# Substitutions in a nanobody designed against a SnoaL-like domain-containing protein

The target, a SnoaL-like domain-containing protein from Cognatishimia: MTIEENLRAFMQDYHRAIADKNFAAVAEFLEFPFEITLKGGEVKLRDTADVVEAFSVIAKVHRARGVKKVRRRVHLVHATSLSEAIVSTDEEALDEKGQPIVTWRSSYLLLRQRGIWRIAEANAVNHDEVWEKVGATSLHAASASSLC

The starting nanobody, numbered sequentially along its chain: DVQLVESGGGLVQAGGSLRVSCAASGRTYLLNSMGWFRQAPGKEREFVAAIKLSDGTTYYADSVKGRFTISRDSAKNTVYLQMNSLKPEDTAVYYCAAPIFNFGAPPSAADIYAYWGQGTQVTVSS

Backbone model:
Amino acid sequence: MTIEENLRAFMQDYHRAIADKNFAAVAEFLEFPFEITLKGGEVKLRDTADVVEAFSVIAKVHRARGVKKVRRRVHLVHATSLSEAIVSTDEEALDEKGQPIVTWRSSYLLLRQRGIWRIAEANAVNHDEVWEKVGATSLHAASASSLC
Amino acid sequence: DVQLVESGGGLVQAGGSLRVSCAASGRTYLLNSMGWFRQAPGKEREFVAAIKLSDGTTYYADSVKGRFTISRDSAKNTVYLQMNSLKPEDTAVYYCAAPIFNFGAPPSAADIYAYWGQGTQVTVSS
Repeated sequence: MTIEENLRAFMQDYHRAIADKNFAAVAEFLEFPFEITLKGGEVKLRDTADVVEAFSVIAKVHRARGVKKVRRRVHLVHATSLSEAIVSTDEEALDEKGQPIVTWRSSYLLLRQRGIWRIAEANAVNHDEVWEKVGATSLHAASASSLC
Repeated sequence: DVQLVESGGGLVQAGGSLRVSCAASGRTYLLNSMGWFRQAPGKEREFVAAIKLSDGTTYYADSVKGRFTISRDSAKNTVYLQMNSLKPEDTAVYYCAAPIFNFGAPPSAADIYAYWGQGTQVTVSS
């Protein structure tokens, strides 16, 4: 298997752990400190307990906003060296009817240390922006879509 | 875990002033902002004020603008709400709250707030 084929499988297992809400297992995929960059700022997770707490909050907010499922698809895997890769994914938050509420793209920095690949950084390129648009549409539903 | 503990509530006459405090402890490095909500008997919880911890940007509900001031100390683990020109309508339980992520939501959106204090009673008598 190529590095890129292995990392595509790695990302699938990571996404399955998130979908299963097994956040302790999610932490096993991460390099610490693990950095999440959003429009609103950066959050650094220092250990497994931080991962469980932060990902539980994300799941809670998604549920409060009507998300039943997040469908994730690996868009790009690009190994920049034997020990570094960039991964991009497309995400789609779905409601109970399976209809998309929002879509966004995430990017990840993966590092290989001591033969083990781990995710060191995540950037949700437009995650906050798409949720902001949905929120504005909900508050002013008739007018928000016509302005863009 | 992050714990938020409010203090400083009490009874005050209309036109008076009161300062409430919120002390954060535990994993405070997860927090990006802190804010205040309030709930009067028989009413829904409503947003009062918030402060962004990175740069000190403040946000206020229209009903309290010009009367209330949110601030924080230099240690960044405690926020204050200075309430001036208090009205009987300000009577409520005041809750400190903090999110990890903002999800593109305004600071008034209670559903992004992961941590909540126990609340402190503020009573404004006429």

All structures and effects on binding described here were predicted by computation, not measured.

1. N102G+A105G, in the nanobody's CDR3, was predicted to improve binding. N102 had only grazed target G40 and D128, and A105 target R65. In a shifted pose, the G102 backbone hydrogen-bonded to target H127, while G105 lay near target E132. Binder I100 reached target I58, and binder F103 gained packing on target H62 and a backbone hydrogen bond to target D128, although binder D1 lost its bond to target E53. Small, flexible glycines may have let the loop settle closer. This became the working design.

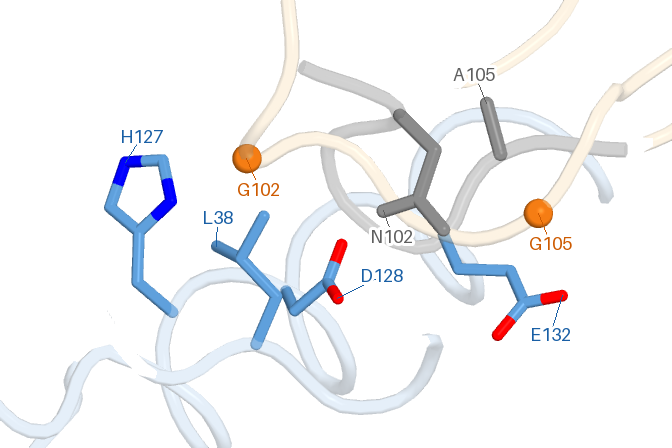
N102G+A105G near target H127, D128 and E132, with the old binder laid onto the new pose; close-ups show old side chains in gray, new ones in orange and target residues in blue. In every panel, a dashed line is a polar contact in that particular model; the text counts only contacts that most of the models share.

2. With F103L+G104I in CDR3, predicted affinity fell. F103 had lain against target I58, V61, H62, H127 and W131, of which leucine kept only V61. I104 packed on target H127, D128, W131 and E132, but the backbone hydrogen bonds from binder positions 102, 103 and 104 disappeared. The added bulk apparently could not make up for the ring and those bonds. The working design was unchanged.

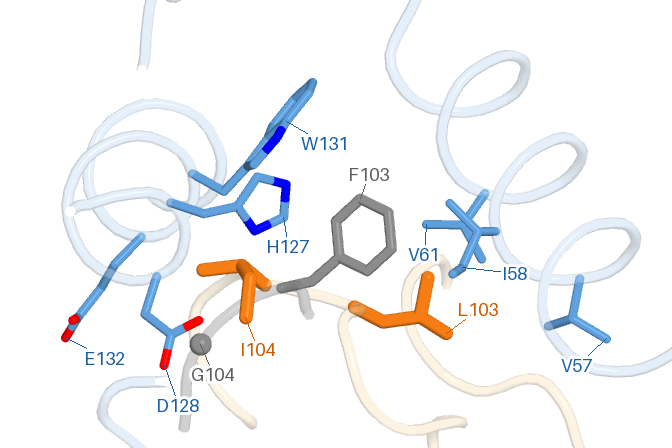
F103L+G104I beside target I58, V61, H127, D128 and W131.

3. Y29D+F101Y was computed to be strongly unfavorable and was dropped. In CDR1, Y29 had packed against target R46 and D50 and hydrogen-bonded to D50, whereas aspartate made no lasting contact. In CDR3, F101 had occupied a hydrophobic patch formed by target I36, L38, V43, L45, A54 and I58. Tyrosine retained only L38 and V43, and the pose moved. Its hydroxyl was probably a poor match for such nonpolar surroundings.

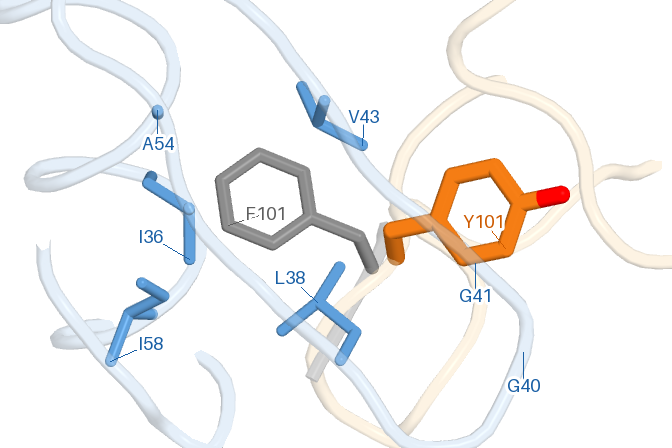
F101Y with target I36, L38, V43, A54 and I58.

4. The CDR1 variant R27L+Y29R was predicted to bind much more weakly. R27 had formed a salt bridge with target D50 and rested on target A49 and E53; leucine kept just the E53 contact. In the altered pose, R29 formed salt bridges with target D47 and D50 but also came close to the positive charge of target R46. Moving the arginine thus preserved charge pairing at the likely cost of repulsion. Neither substitution was kept.

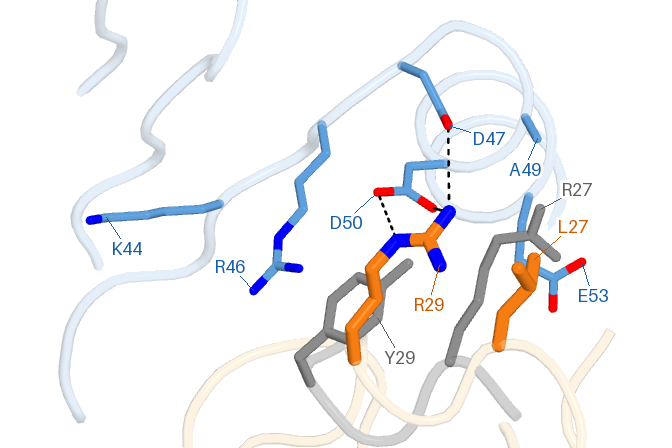
R27L+Y29R among target R46, D47, D50 and E53.

5. R27I+A114L was predicted to impair binding severely and was discarded. The modelled complex was too uncertain for new contacts to be read. Isoleucine could not have reproduced the salt bridge between binder R27 and target D50, and leucine added bulk in CDR3 where A114 had sat against target V57. Either could have been responsible.

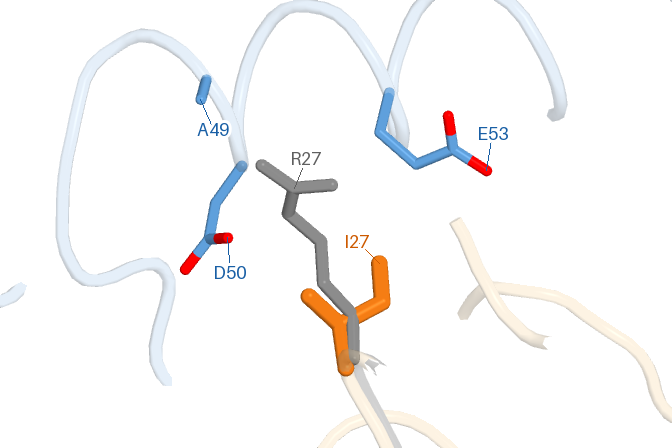
R27I near target A49, D50 and E53, with the variant laid onto the earlier design's pose.

6. Predicted affinity rose with N32S+A110R. Neither position, the first in CDR1 and the second in CDR3, touched the target consistently before or after, so the contacts did not explain the gain. An indirect effect on loop shape or overall charge was possible. Both substitutions entered the working design.

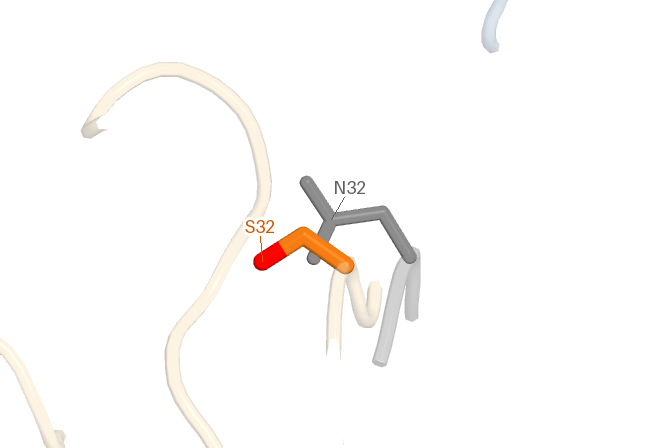
N32S, with no target residue close enough to be drawn.

7. L53W+G102P was predicted to be very harmful. Binder position 53, in CDR2, stayed clear of the target with either side chain. P102 packed on target L38 and G40 but lacked the backbone hydrogen bond that G102 had made to target H127. The pose shifted, and despite some new contacts, binder I100 left target I58 and binder R27 left target A49 and E53. Proline, which is rigid and has no amide hydrogen, may have distorted the loop. The pair was rejected.

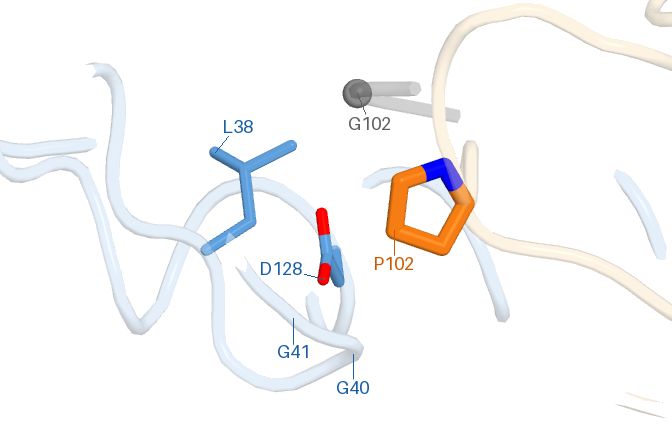
G102P near target L38, G40 and D128, with the old binder laid onto the new pose.

8. S33I+P99I left predicted affinity about the same. Neither position, in CDR1 and CDR3 respectively, had a persistent target contact before or after. Binder I112 replaced binder D111 in packing against target R65, and binder G104 lost its backbone hydrogen bond to target D128. These changes may have roughly cancelled, and the working design stayed as it was.

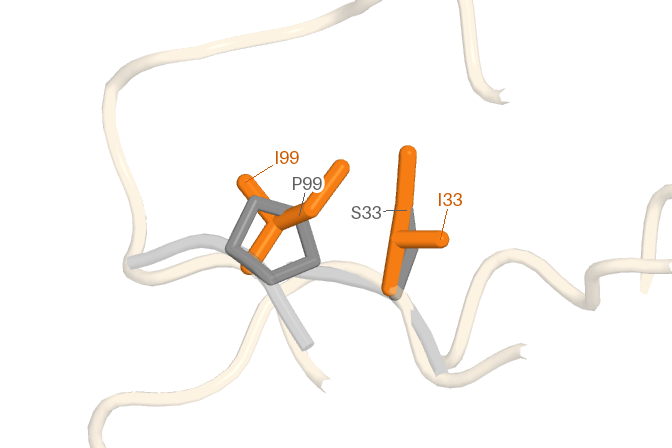
S33I+P99I, with no target residue near enough to appear.

9. P99I+P107V was computed to be favorable and was carried forward. Both CDR3 positions remained without stable target contacts, and binder I112 lost its packing on target V61, so the contacts offered no explanation. Removing the prolines may have relaxed the loop. P99I had brought no gain alongside S33I, which hinted at a role for P107V, but neither was tested alone.

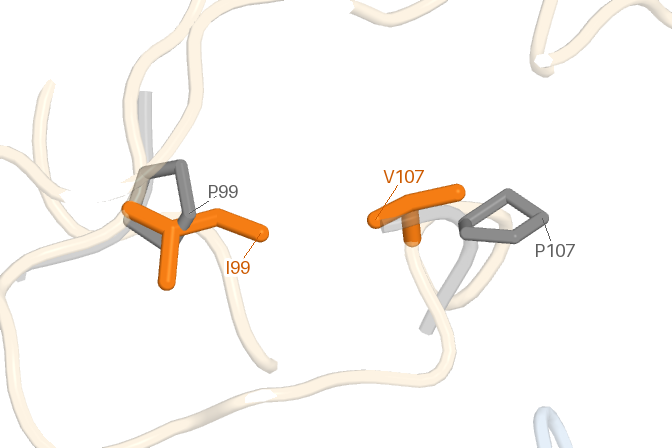
P99I+P107V, with no target residue within drawing range.

10. G102N+G105A, which restored the starting residues at these CDR3 positions, made predicted affinity fall sharply. N102 merely brushed target G40, and the backbone hydrogen bond to target H127 was gone. A105 lay near target R65 instead of target D128, W131 and E132. As the pose changed, binder I100 lost target A54 and I58, and new packing by binder L30, A114 and Y115 evidently did not compensate. This supported the benefit of the glycine pair, which was retained.

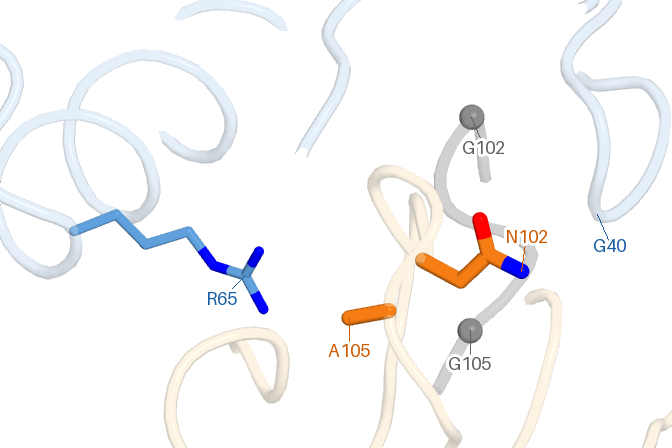
G102N+G105A near target G40 and R65, with the old binder laid onto the new pose.

11. G105A+Y115R, also in CDR3, was predicted to weaken binding greatly and was not adopted. Y115 had hydrogen-bonded to target E53 and packed on target V57; arginine formed a salt bridge with E53 but gave up the packing. A105 again lay toward target R65, the pose shifted, and binder I100 again lost target A54 and I58. The resemblance to trial 10 suggested that even a methyl group at position 105 displaced the loop, though Y115R may have contributed.

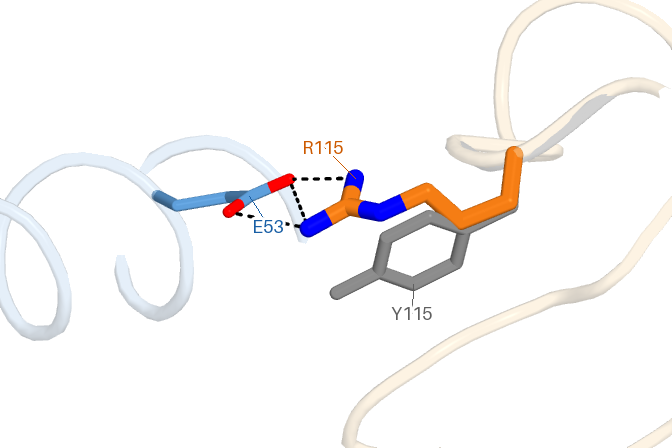
Y115R with target E53, the old binder laid onto the new pose.

12. For Y29N+L30R in CDR1, the computed effect was highly unfavorable. No reliable binding geometry emerged, so any explanation was tentative. Asparagine removed the ring that had rested on target R46 and D50. Arginine introduced a long, charged side chain where L30 had lightly touched target V43, L45, E53 and A54, a largely nonpolar group. The working design kept Y29 and L30.

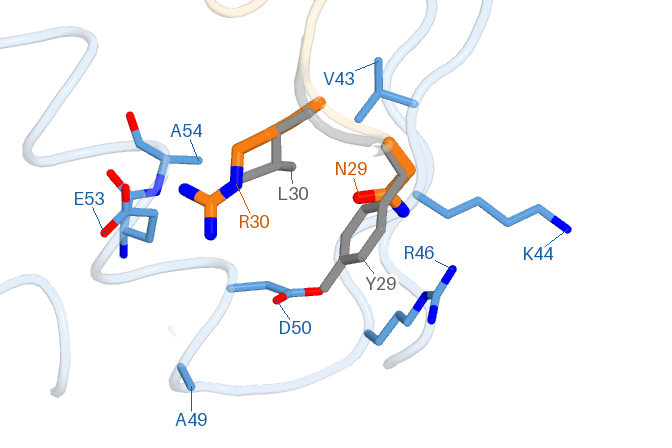
Y29N+L30R near target V43, R46, D50 and E53, with the variant laid onto the earlier design's pose.

13. The CDR3 variant I100L+F103Y was predicted to bind far more weakly and was set aside. L100 preserved the packing of isoleucine on target A54, V57 and I58. Y103 kept target I58 and H62 but lost V61, H127, W131 and the backbone hydrogen bond to D128, while binder F101 slipped off target I58. The losses centered on position 103, suggesting that the hydroxyl fitted poorly, although I100L could not be cleared.

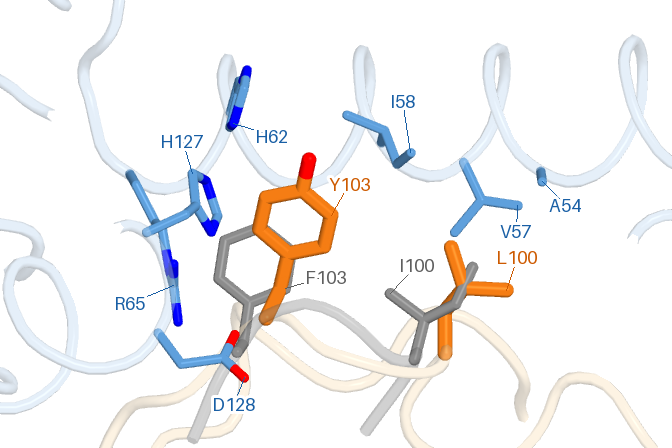
I100L+F103Y with target A54, V57, I58, H62 and H127.

14. Predicted affinity dropped steeply with F101Y+F103S. As in trial 3, Y101 held only target L38 and V43 within the hydrophobic patch. S103 made just glancing contact with target V61, H62, H127 and W131, and the backbone hydrogen bonds of binder positions 102 and 103 were lost. Serine was presumably too small and polar to stand in for the ring. Both phenylalanines stayed in the working design.

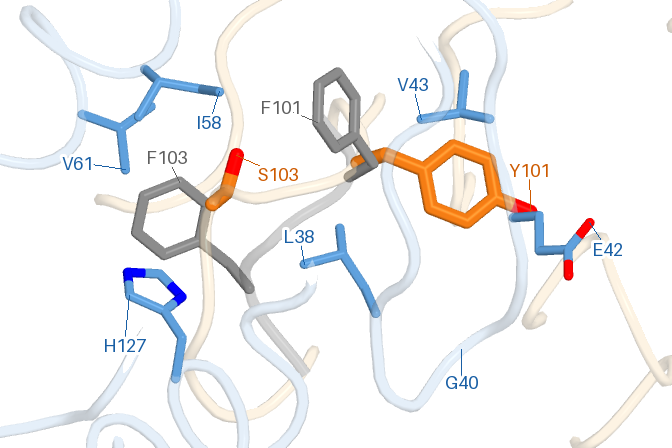
F101Y+F103S beside target L38, V43, V61 and H127.

15. F103P+Y115W was predicted to impair binding markedly and was not kept. P103 packed only on target V61 and made no backbone hydrogen bond to target D128. W115 still covered target V57 but lost the hydrogen bond to target E53, which the like-charged binder D1 now approached. A new bond from the binder G104 backbone to target R65 apparently did little to offset these losses.

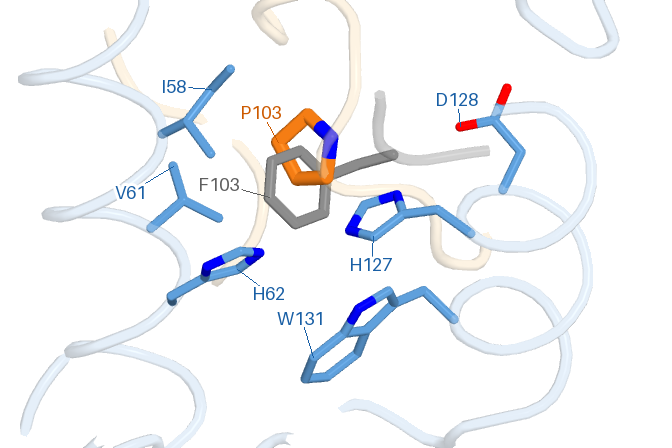
F103P with target I58, V61, H62, H127, D128 and W131.

16. S54N+F101T was computed to be very unfavorable. In CDR2, binder S54 had only skimmed target G40, whereas asparagine hydrogen-bonded to its backbone. T101, however, retained only target V43 from the hydrophobic patch, and binder F103 lost target I58 while gaining R65. One peripheral hydrogen bond seemed a poor exchange for a well-packed ring. The working design did not change.

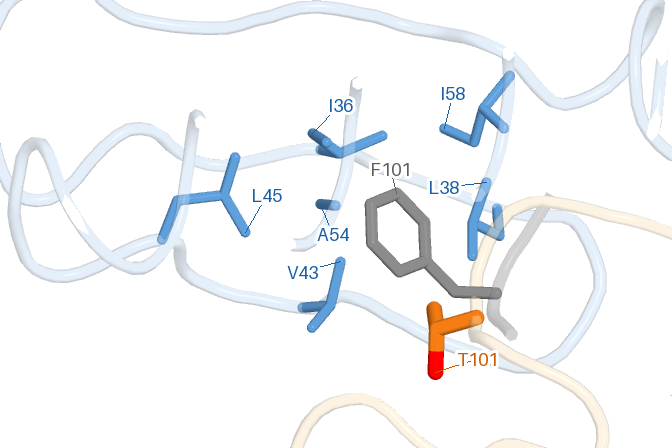
F101T at target I36, L38, V43, L45, A54 and I58.

17. R27N+F101I was predicted to be severely harmful, and the nanobody could not be placed on the target with confidence. Asparagine lacked the charge for the salt bridge to target D50. Isoleucine, though hydrophobic, was shorter than phenylalanine and may not have spanned the patch from target I36 to I58. Their separate effects were unresolved, and both were rejected.

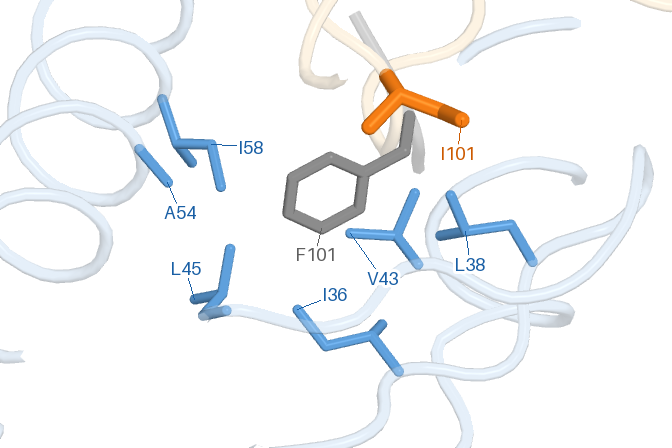
F101I at target I36, L38, V43, L45, A54 and I58.

The best design came from trial 9 and carried N32S+P99I+N102G+A105G+P107V+A110R. Its interface was modelled with confidence, and it was predicted to bind far more tightly than the starting nanobody.

Its sequence: DVQLVESGGGLVQAGGSLRVSCAASGRTYLLSSMGWFRQAPGKEREFVAAIKLSDGTTYYADSVKGRFTISRDSAKNTVYLQMNSLKPEDTAVYYCAAIIFGFGGPVSARDIYAYWGQGTQVTVSS

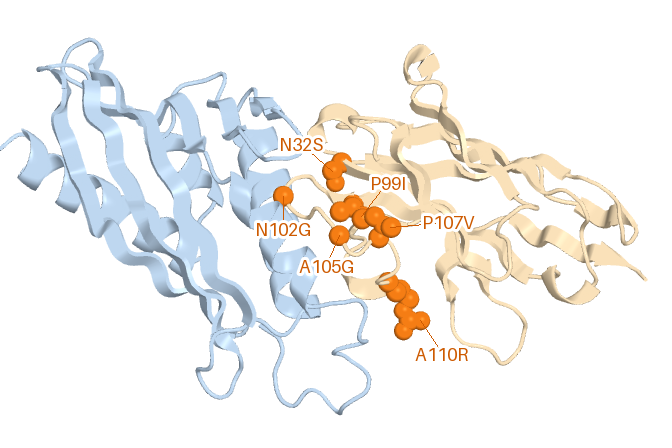
The whole final complex, with the target in pale blue, the binder in pale orange and side chains that differ from the start as orange spheres.

Because substitutions came in pairs, the preferences at single positions were inferences. The predictions favored a hydrophobic CDR3 core, with binder F101 on target I36, L38, V43, L45, A54 and I58, binder F103 on target I58, V61, H62, H127 and W131, and an aliphatic residue such as binder I100 on target A54, V57 and I58. Every variant that replaced either phenylalanine fared worse, even with tyrosine. Glycines at binder positions 102, 104 and 105 appeared to suit the close approach that allowed backbone hydrogen bonds to target H127 and D128.

Around this core, the predictions favored keeping binder R27 and Y29 on target D50, and binder Y115 both bonded to target E53 and packed on V57. Binder D111 formed a salt bridge with target R65, and binder P106 and A109 packed near target A136, though none of these was varied. Further computed gains came from pairs without direct contact, for reasons that remained unclear. The changes to avoid, on these predictions, were smaller or more polar side chains at 101 and 103, added bulk or rigidity at the glycines, loss of the positive charge at 27, and trading the tyrosines at 29 or 115 for salt bridges.